Side-chain swaps in a minibinder against a Pseudomonas DUF294 protein

The target is a DUF294 domain-containing protein from Pseudomonas.

Target sequence: MLARKNGEKATLDLKVQGLTPFVDGARLLALANGIGAINTLERLRQLVSKQVIEPLDGAAYEEAYHFIQQTRMQQHQRQTRENQPYSNRVDPDSLNHLDRRILRESLRQAQRLQSSLALRYQL

Starting binder sequence: DRFMRRLIVAVLKFLSLQQKAEGADEEGEERRAEARRAFDRLLDAVENGDSDAEELLEELMRLLRRV

This is the structural model for those sequences.
Amino acid sequence: MLARKNGEKATLDLKVQGLTPFVDGARLLALANGIGAINTLERLRQLVSKQVIEPLDGAAYEEAYHFIQQTRMQQHQRQTRENQPYSNRVDPDSLNHLDRRILRESLRQAQRLQSSLALRYQL
Amino acid sequence: DRFMRRLIVAVLKFLSLQQKAEGADEEGEERRAEARRAFDRLLDAVENGDSDAEELLEELMRLLRRV
């Protein structure tokens, strides 16, 4: 589901599949819980502090968000060095084995957060 | 209360549709970008207490129904 290629090579959209669930999800929760912070990580931390998010889940979300952002920045740096158009898509096979595994788990955390919202608001 | 529930429903539908591969062509990407702009405007308005938040919610809901 996370890969959207025509069957030749699976790629992952780090922004759409990785970052936006955290950014938009934390924004919705912050709004619903009276949190005025605008930074995504600060929103997550304050949501944990207010017991809206369990501490272990919040830690996992923060780590996932950070890793995805780091991976995206590394992708952009490579694209700049190679004079390539910027893209948020990454080929998981271009990552070493450990990073590929961490990236996939990080994307799973993004989906966990999004799914938890549906359960929280009974949708 | 009623507004907030409608807001949450619209936001969750928006997030779900942004994850789908539907309309991977230029027209689909344009529709997703339009919905993203409407979502951002709506959340900005709600955060700032702007009086047009209800109108912006209806706009987002219209865009999401077209998908």
């Amino acid at each position: 589901m996370l890969a959207r290629k025509n069957g030749e090579k699976a790629t992952l959209d780090l922004k759409v599949q990785g970052l936006t669930p955290f950014v938009d999800g934390a924004r919705l929760l912050a709004l619903a819980n009276g949190i005025g912070a605008i930074n995504t990580l600060e929103r997550l931390r304050q949501l944990v502090s207010k017991q809206v998010i369990e501490p272990l889940d919040g830690a996992a979300y923060e780590e996932a968000y950070h890793f995805i952002q780091q991976t995206r920045m590394q992708q952009h740096q490579r694209q700049t060095r190679e004079n390539q158009p910027y893209s948020n898509r990454v080929d998981p096979d271009s990552l070493n084995h450990l990073d590929r595994r961490i990236l996939r788990e990080s994307l799973r955390q993004a989906q966990r957060l999004q799914s938890s919202l549906a359960l929280r608001y009974q949708l | 209360d009623r507004f907030m529930r409608r807001l949450i429903v619209a936001v969750l539908k928006f997030l779900s549709l942004q994850q789908k591969a539907e309309g991977a062509d230029e027209e689909g990407e344009e529709r997703r970008a339009e919905a993203r702009r409407a979502f951002d405007r709506l959340l900005d308005a709600v955060e700032n207490g702007d009086s047009d938040a209800e109108e912006l919610l209806e706009e987002l809901m219209r865009l999401l129904r077209r998908v």

All structures and binding outcomes here are computed, and none has been tested by experiment.

The first variant swaps the binder's valine 9 to isoleucine, and predicted affinity is maintained relative to the starting design, our initial reference. Either side chain on helix 1 rests against target Leu123, so the extra methyl group seems to add little. Elsewhere, binder Gln19 loses its hydrogen bond to target Gln111. We keep Val9.

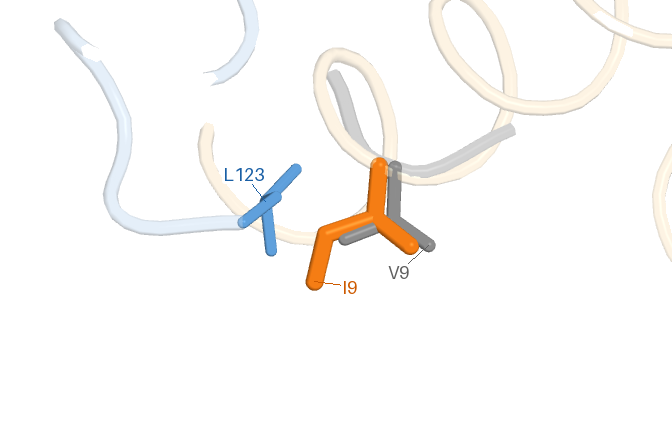
Valine 9 to isoleucine beside target Leu123, with the old side chain gray, the new one orange and target residues blue. In every panel, a dashed line is a polar contact in that particular model; the text goes by what most predictions agree on, which may be fewer bonds.

Relative to the reference, leucine 43 to valine makes the modelled interaction much weaker. Leu43, on helix 2, lies against target Arg27, and with valine there the binder has no reliable placement. The shorter side chain probably cannot reach far enough to support this part of the interface.

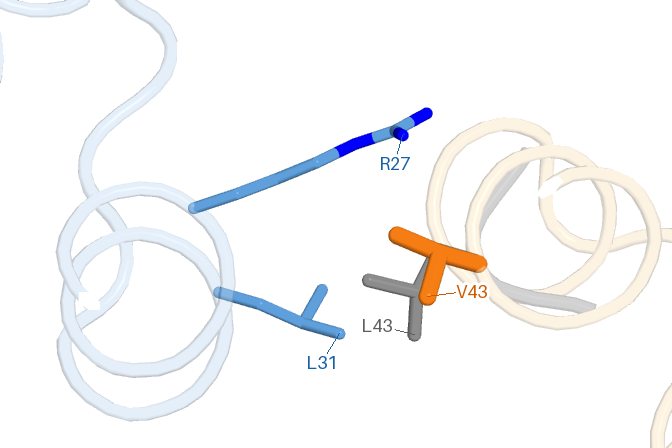
Leucine 43 to valine, with target Arg27 and Leu31.

Carrying leucine 7 to proline, the binder is expected to attach far less firmly. Leu7 only grazes target Leu31, and proline makes no lasting contact. But proline lacks the amide hydrogen a helix needs, and distortion of helix 1 could explain why binder Val9 leaves target Leu123 and binder Gln19 loses its hydrogen bond to the backbone of target Val16.

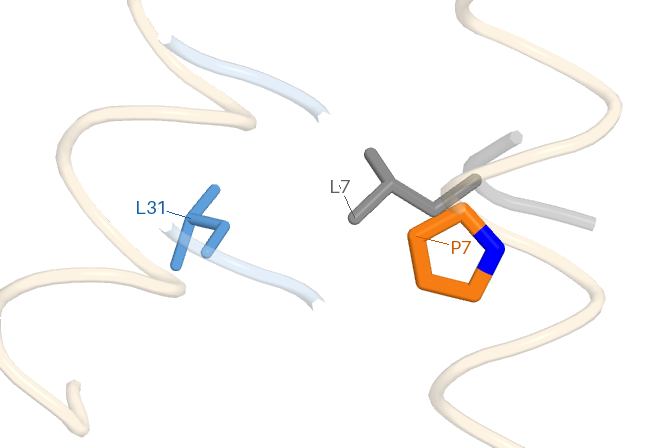
Leucine 7 to proline, with target Leu31.

Leucine 43 to phenylalanine is predicted to be favorable for binding. The ring keeps the contact with target Arg27 and extends to Leu28 and Leu31, apparently covering nonpolar surface that leucine leaves open. Helix 1 gains too, with binder Met4, Leu7 and Leu12 settling against target Ala32, Leu28 and Ala118, respectively. This variant becomes the reference.

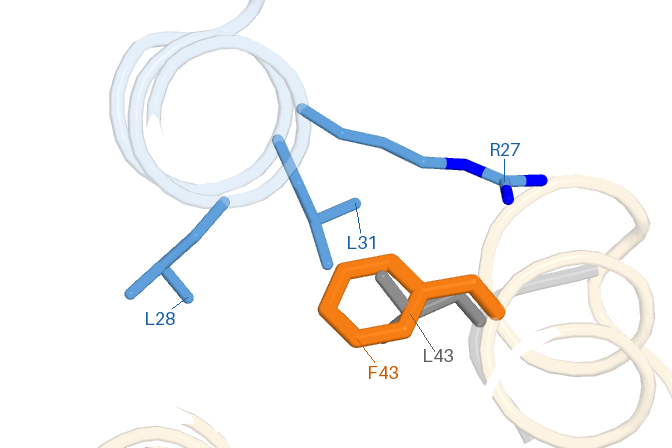
Leucine 43 to phenylalanine, with target Arg27, Leu28 and Leu31.

The next variant combines glutamate 26 to aspartate, glutamate 29 to proline, aspartate 44 to glycine and valine 46 to tyrosine, and predicted affinity decreases sharply. Binder positions 26 and 29 stay clear of the target, and Tyr46 meets target Leu31 as valine did. Gly44 gives up the salt bridge to target Arg27, while proline and glycine may both destabilize helix 2. New contacts, including a salt bridge from binder Glu22 to target Arg89, do not compensate, and no one swap can be singled out.

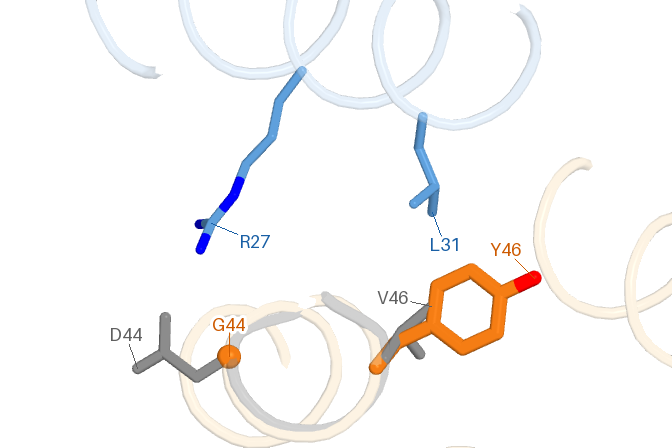
Valine 46 to tyrosine and aspartate 44 to glycine, with target Arg27 and Leu31.

Together, leucine 7 to arginine, isoleucine 8 to leucine, serine 16 to glutamate and glutamate 47 to tyrosine make the computed interaction much weaker. No dependable complex emerges. In the reference, binder Leu7 and Ile8 cover target Leu28, Ile8 also meets Tyr121, Ser16 brushes Gln114, and Glu47 pairs with Arg27 and Arg43. A charge beside Leu28 and the loss of those salt bridges are both plausible causes.

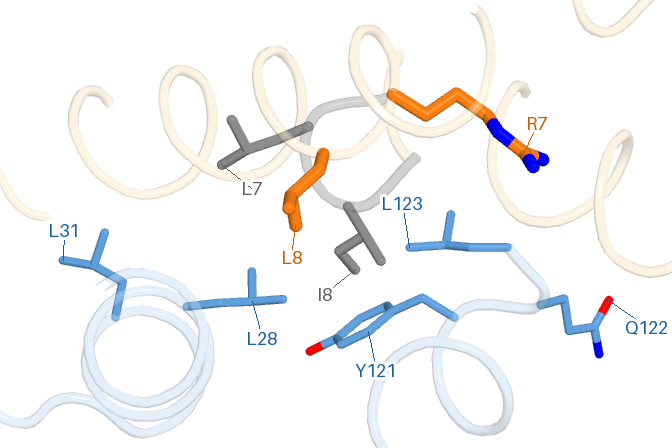
Isoleucine 8 to leucine and leucine 7 to arginine, with target Leu28, Leu31, Tyr121, Gln122 and Leu123.

With arginine 36 to glutamate, the binder is predicted to attach far less firmly. Arg36 on helix 2 forms a salt bridge with target Asp24, whereas glutamate cannot pair with another acid and only skims target Lys15. Binder Gln19 gains a hydrogen bond to target Gln114, but the lost charge pair seems to matter more.

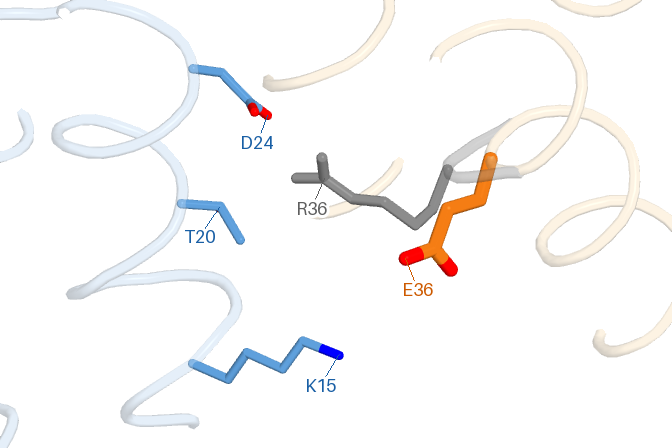
Arginine 36 to glutamate, with target Lys15, Thr20 and Asp24.

Arginine 32 to tyrosine is strongly unfavorable for predicted binding. Neither side chain at this helix 2 position holds a contact with the target. Binder Gln19 loses its hydrogen bond to the backbone of target Val16, while binder Glu22 picks up target Gln17 and Arg89. These contacts do not really explain so large a drop.

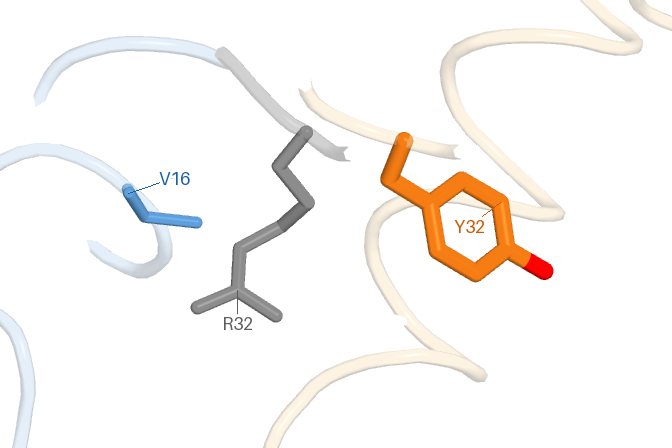
Arginine 32 to tyrosine, with target Val16.

Following phenylalanine 43 to glutamate, predicted affinity decreases steeply. The ring that spanned target Arg27, Leu28 and Leu31 is gone, and the binder's position becomes uncertain. An acid might look suitable beside an arginine, but it is presumably a poor cover for the neighboring leucines.

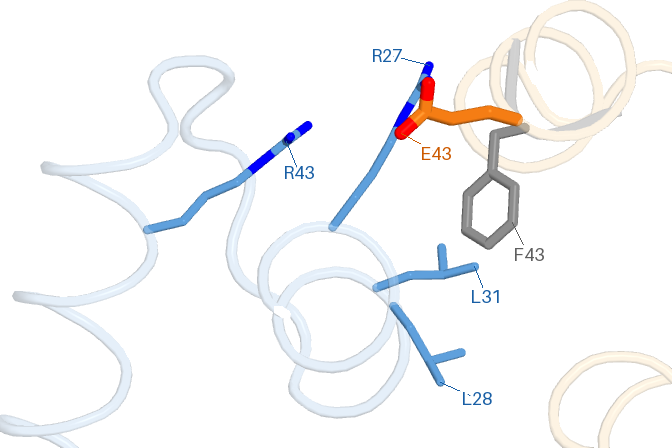
Phenylalanine 43 to glutamate, with the variant laid onto the earlier design's pose, beside target Arg27, Leu28, Leu31 and Arg43.

Relative to the reference, arginine 36 to tyrosine makes the modelled interaction much weaker. Tyrosine only brushes target Thr20 and Asp24, the salt bridge disappears, and binder Gln19 loses its hydrogen bond to the backbone of target Val16. Since a neutral ring fares badly just as an acid does, the positive charge itself is probably what counts.

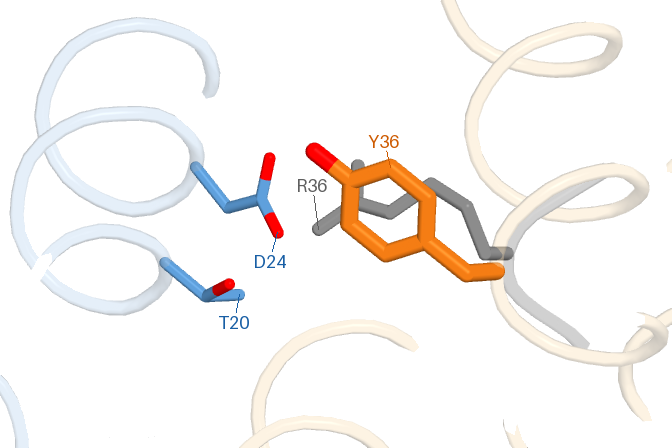
Arginine 36 to tyrosine, with target Thr20 and Asp24.

Carrying isoleucine 8 to valine, the binder is expected to attach more firmly. Valine keeps target Leu28 and Tyr121 and, despite being smaller, adds Leu123, which suggests that helix 1 now seats more snugly. Binder Arg5 gains a hydrogen bond to the backbone of target Tyr121, binder Leu15 meets target Pro21, and binder Gln19 switches its hydrogen bond from the backbone of target Val16 to that of Gln17. This becomes the reference.

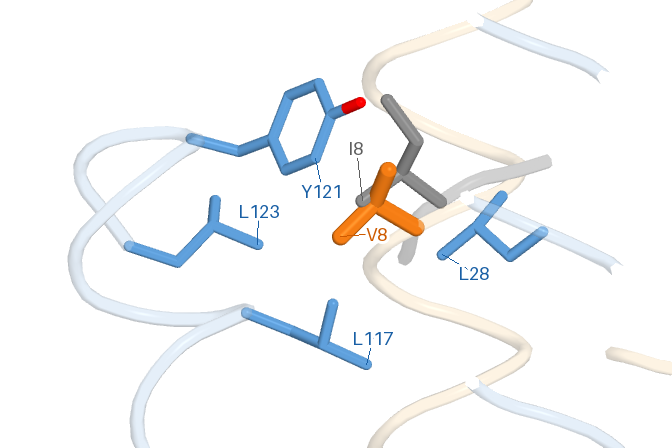
Isoleucine 8 to valine, with target Leu28, Leu117, Tyr121 and Leu123.

Glutamine 18 to alanine is neutral for predicted binding. Gln18 on helix 1 lies against target Val16 and Thr20, while alanine has only glancing contact with Val16 and Gln17. That packing appears to be dispensable, though the reference retains glutamine.

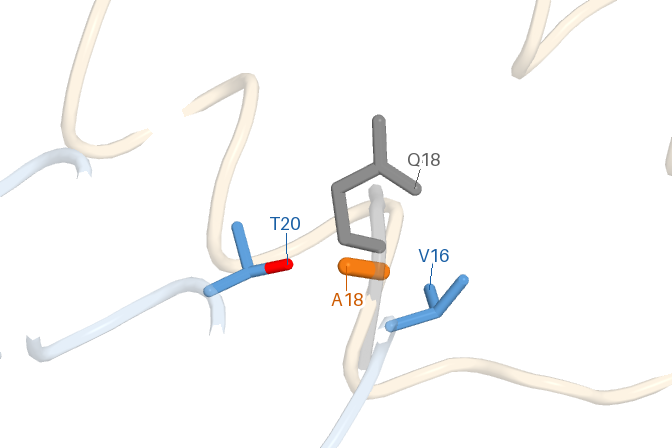
Glutamine 18 to alanine, with target Val16 and Thr20.

After arginine 5 to glutamine, valine 11 to isoleucine, leucine 15 to phenylalanine and arginine 36 to alanine, predicted affinity decreases greatly. Binder Gln5 preserves the hydrogen bond to the backbone of target Tyr121, Ile11 stays on Leu28, and Phe15 keeps Thr20, Pro21, Asp24 and Gln114. Ala36 loses the Asp24 salt bridge, a likely cost given the earlier swaps there. Binder Leu12 also leaves target Leu117 and Leu123, so the larger side chains on helix 1 may contribute.

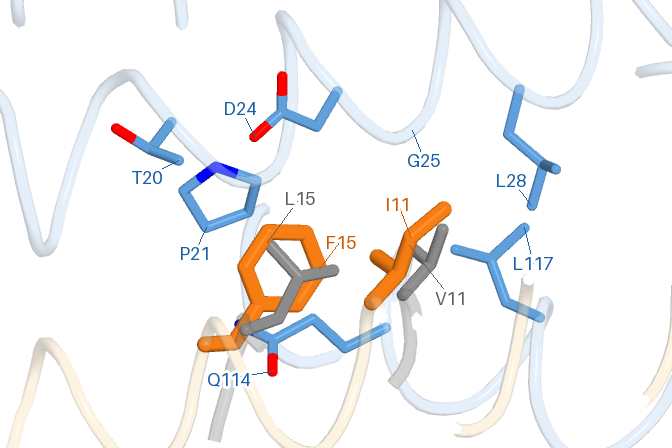
Leucine 15 to phenylalanine and valine 11 to isoleucine, with target Thr20, Pro21, Asp24, Gly25, Leu28, Gln114 and Leu117.

Combining valine 9 to lysine, glutamine 18 to methionine, glycine 23 to aspartate and phenylalanine 43 to alanine makes the computed interaction much weaker. Binder Lys9 still meets target Leu123, Met18 keeps Val16 and Thr20, and loop position 23 remains away from the target. Ala43 retains Arg27 but reaches neither Leu28 nor Leu31. That makes it the main suspect, although the swaps are not separated and binder Leu12 also loses target Leu123.

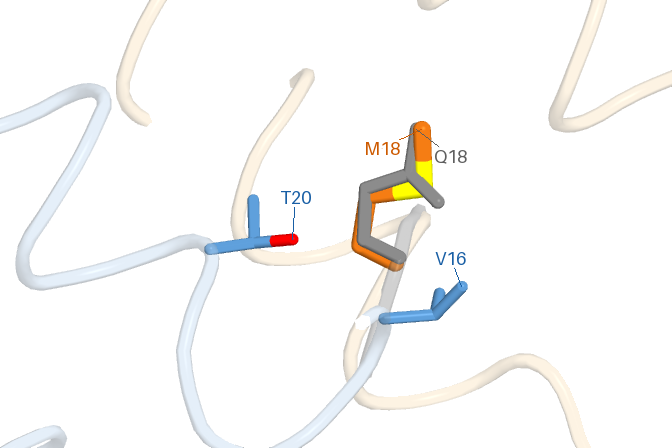
Glutamine 18 to methionine, with target Val16 and Thr20.

With arginine 5 to threonine, leucine 12 to arginine, lysine 20 to phenylalanine and phenylalanine 43 to leucine, the binder is predicted to attach far less firmly. It finds no trustworthy position. In the reference, binder Arg5 bonds to the backbone of target Tyr121, Lys20 has no stable contact, and Leu12 sits among target Leu117, Ala118 and Leu123. Burying arginine in that nonpolar patch is probably costly, and returning to Leu43 undoes an earlier gain.

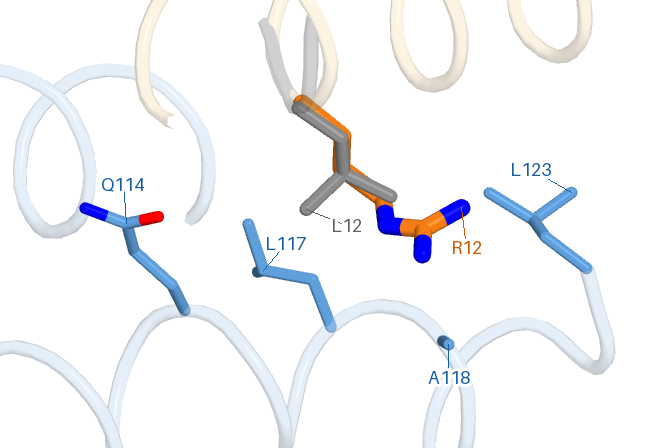
Leucine 12 to arginine, with target Gln114, Leu117, Ala118 and Leu123.

The combination of glutamate 22 to threonine, alanine 24 to threonine, phenylalanine 39 to leucine and valine 46 to alanine is predicted to be favorable for binding. The binder's loop now lightly touches the target, Thr22 at Arg89 and Thr24 at Asn6 and Glu8. On helix 2, Leu39 has less contact with target Asp24 than phenylalanine had, and Ala46 keeps Leu31. Binder Met4, Arg5 and Gln19 gain target Leu31, Leu123 and Gln114, respectively, while Leu12 loses Leu123 and Gln19 loses some contact with Gln17. Smaller side chains on helix 2 may let the binder settle better, but credit belongs to the set, which passes into the reference.

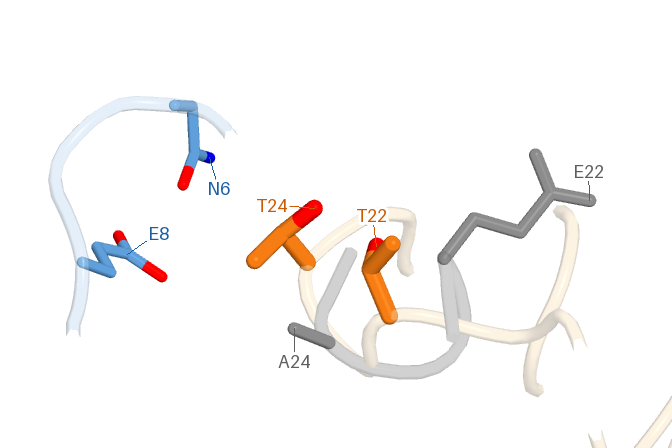
Alanine 24 to threonine and glutamate 22 to threonine, with target Asn6 and Glu8.

Following valine 11 to threonine, predicted affinity decreases sharply. Threonine has nearly valine's shape and still touches target Leu28, but the binder shifts and its Gln19 backbone loses a hydrogen bond to target Gln17. A hydroxyl in place of a methyl is likely a poor match for this greasy surface.

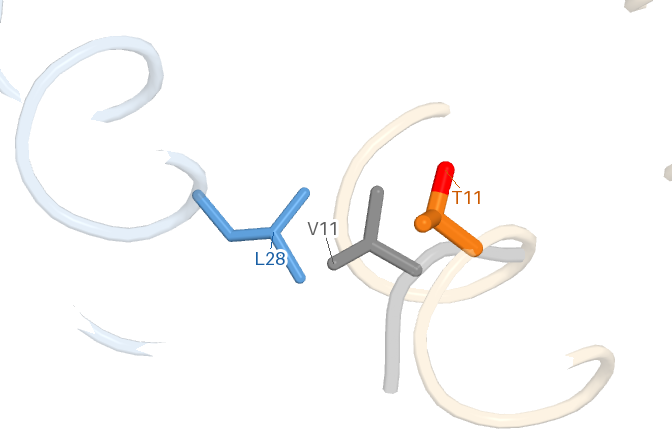
Valine 11 to threonine, with the old binder laid onto the new pose, beside target Leu28.

Relative to the reference, aspartate 44 to glutamate makes the modelled interaction much weaker. The charge is unchanged, yet the salt bridge to target Arg27 is lost and the binder moves. Its Arg5 loses a hydrogen bond to the backbone of target Gln122, and its Gln19 loses those to Gln111 and Gln114. The bridge seems to depend on aspartate's shorter reach.

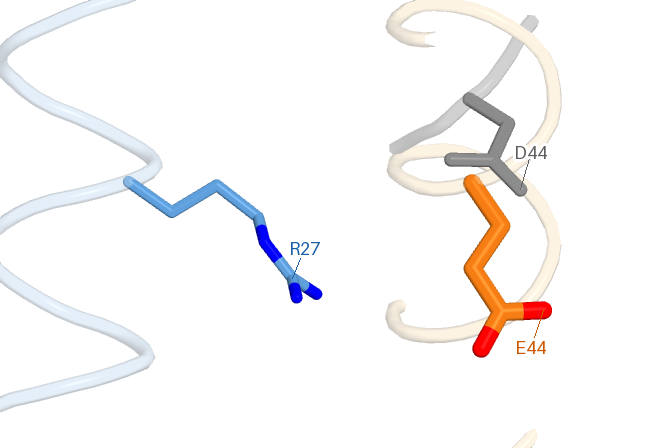
Aspartate 44 to glutamate, with target Arg27.

Carrying leucine 15 to histidine, phenylalanine 43 to glutamate, aspartate 44 to tyrosine and alanine 46 to valine, the binder is expected to attach far less firmly. His15 hydrogen bonds to target Asp24 and Gln114, and Val46 keeps Leu31. Glu43 pairs with target Arg27 but loses Leu28 and sits near the like charge of Asp24, while Tyr44 merely grazes Arg27. Binder Gln19 also loses its hydrogen bonds to target Gln111 and Gln114. The new polar contacts apparently cannot replace what is lost.

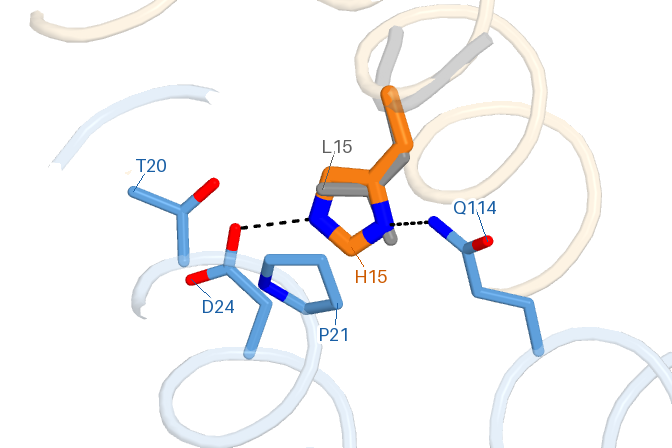
Leucine 15 to histidine, with target Thr20, Pro21, Asp24 and Gln114.

The best design overall carries Val8, Thr22, Thr24, Leu39, Phe43 and Ala46. It is predicted to bind far better than the starting design, with a confidently modelled interface.

Final binder sequence: DRFMRRLVVAVLKFLSLQQKATGTDEEGEERRAEARRALDRLFDAAENGDSDAEELLEELMRLLRRV

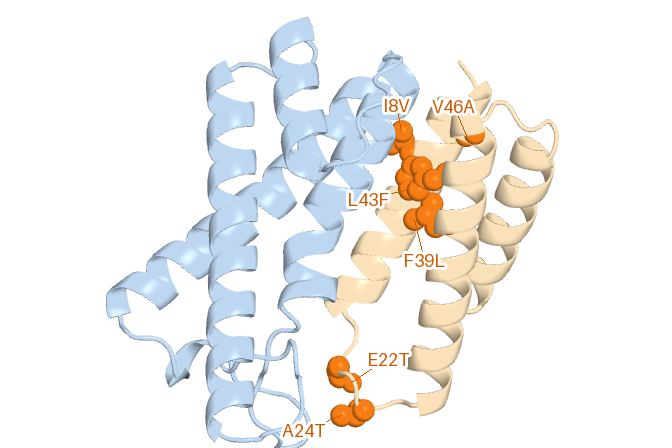
The final complex, with the target pale blue, the binder pale orange and side chains that differ from the start as orange spheres.

The predictions favor a nonpolar face on binder helix 1, with Met4, Val8, Val9, Val11 and Leu12 covering the target surface around Leu28, Leu31, Leu117, Ala118, Tyr121 and Leu123, and Leu15 resting on Thr20, Pro21 and Gln114. Valine beats isoleucine at position 8, either serves at 9, and 11 does better without a hydroxyl. On either side, binder Arg5 hydrogen bonds to the backbone of target Tyr121 and Gln122, and binder Gln19 to Gln17, Gln111 and Gln114. Position 18 tolerates alanine.

On helix 2, they favor a large hydrophobic side chain at 43, phenylalanine being the best tried, while alanine suffices at 46. Around these, the charges should match the target's: Arg36 for Asp24, aspartate specifically at 44 for Arg27, and Glu47 for Arg27 and Arg43, though position 47 is never changed alone. The predictions argue against proline within helix 1, small or acidic residues at 43, polar groups against the target's leucines, and breaking the salt bridges. Even a position off the interface deserves caution, as tyrosine at 32 shows.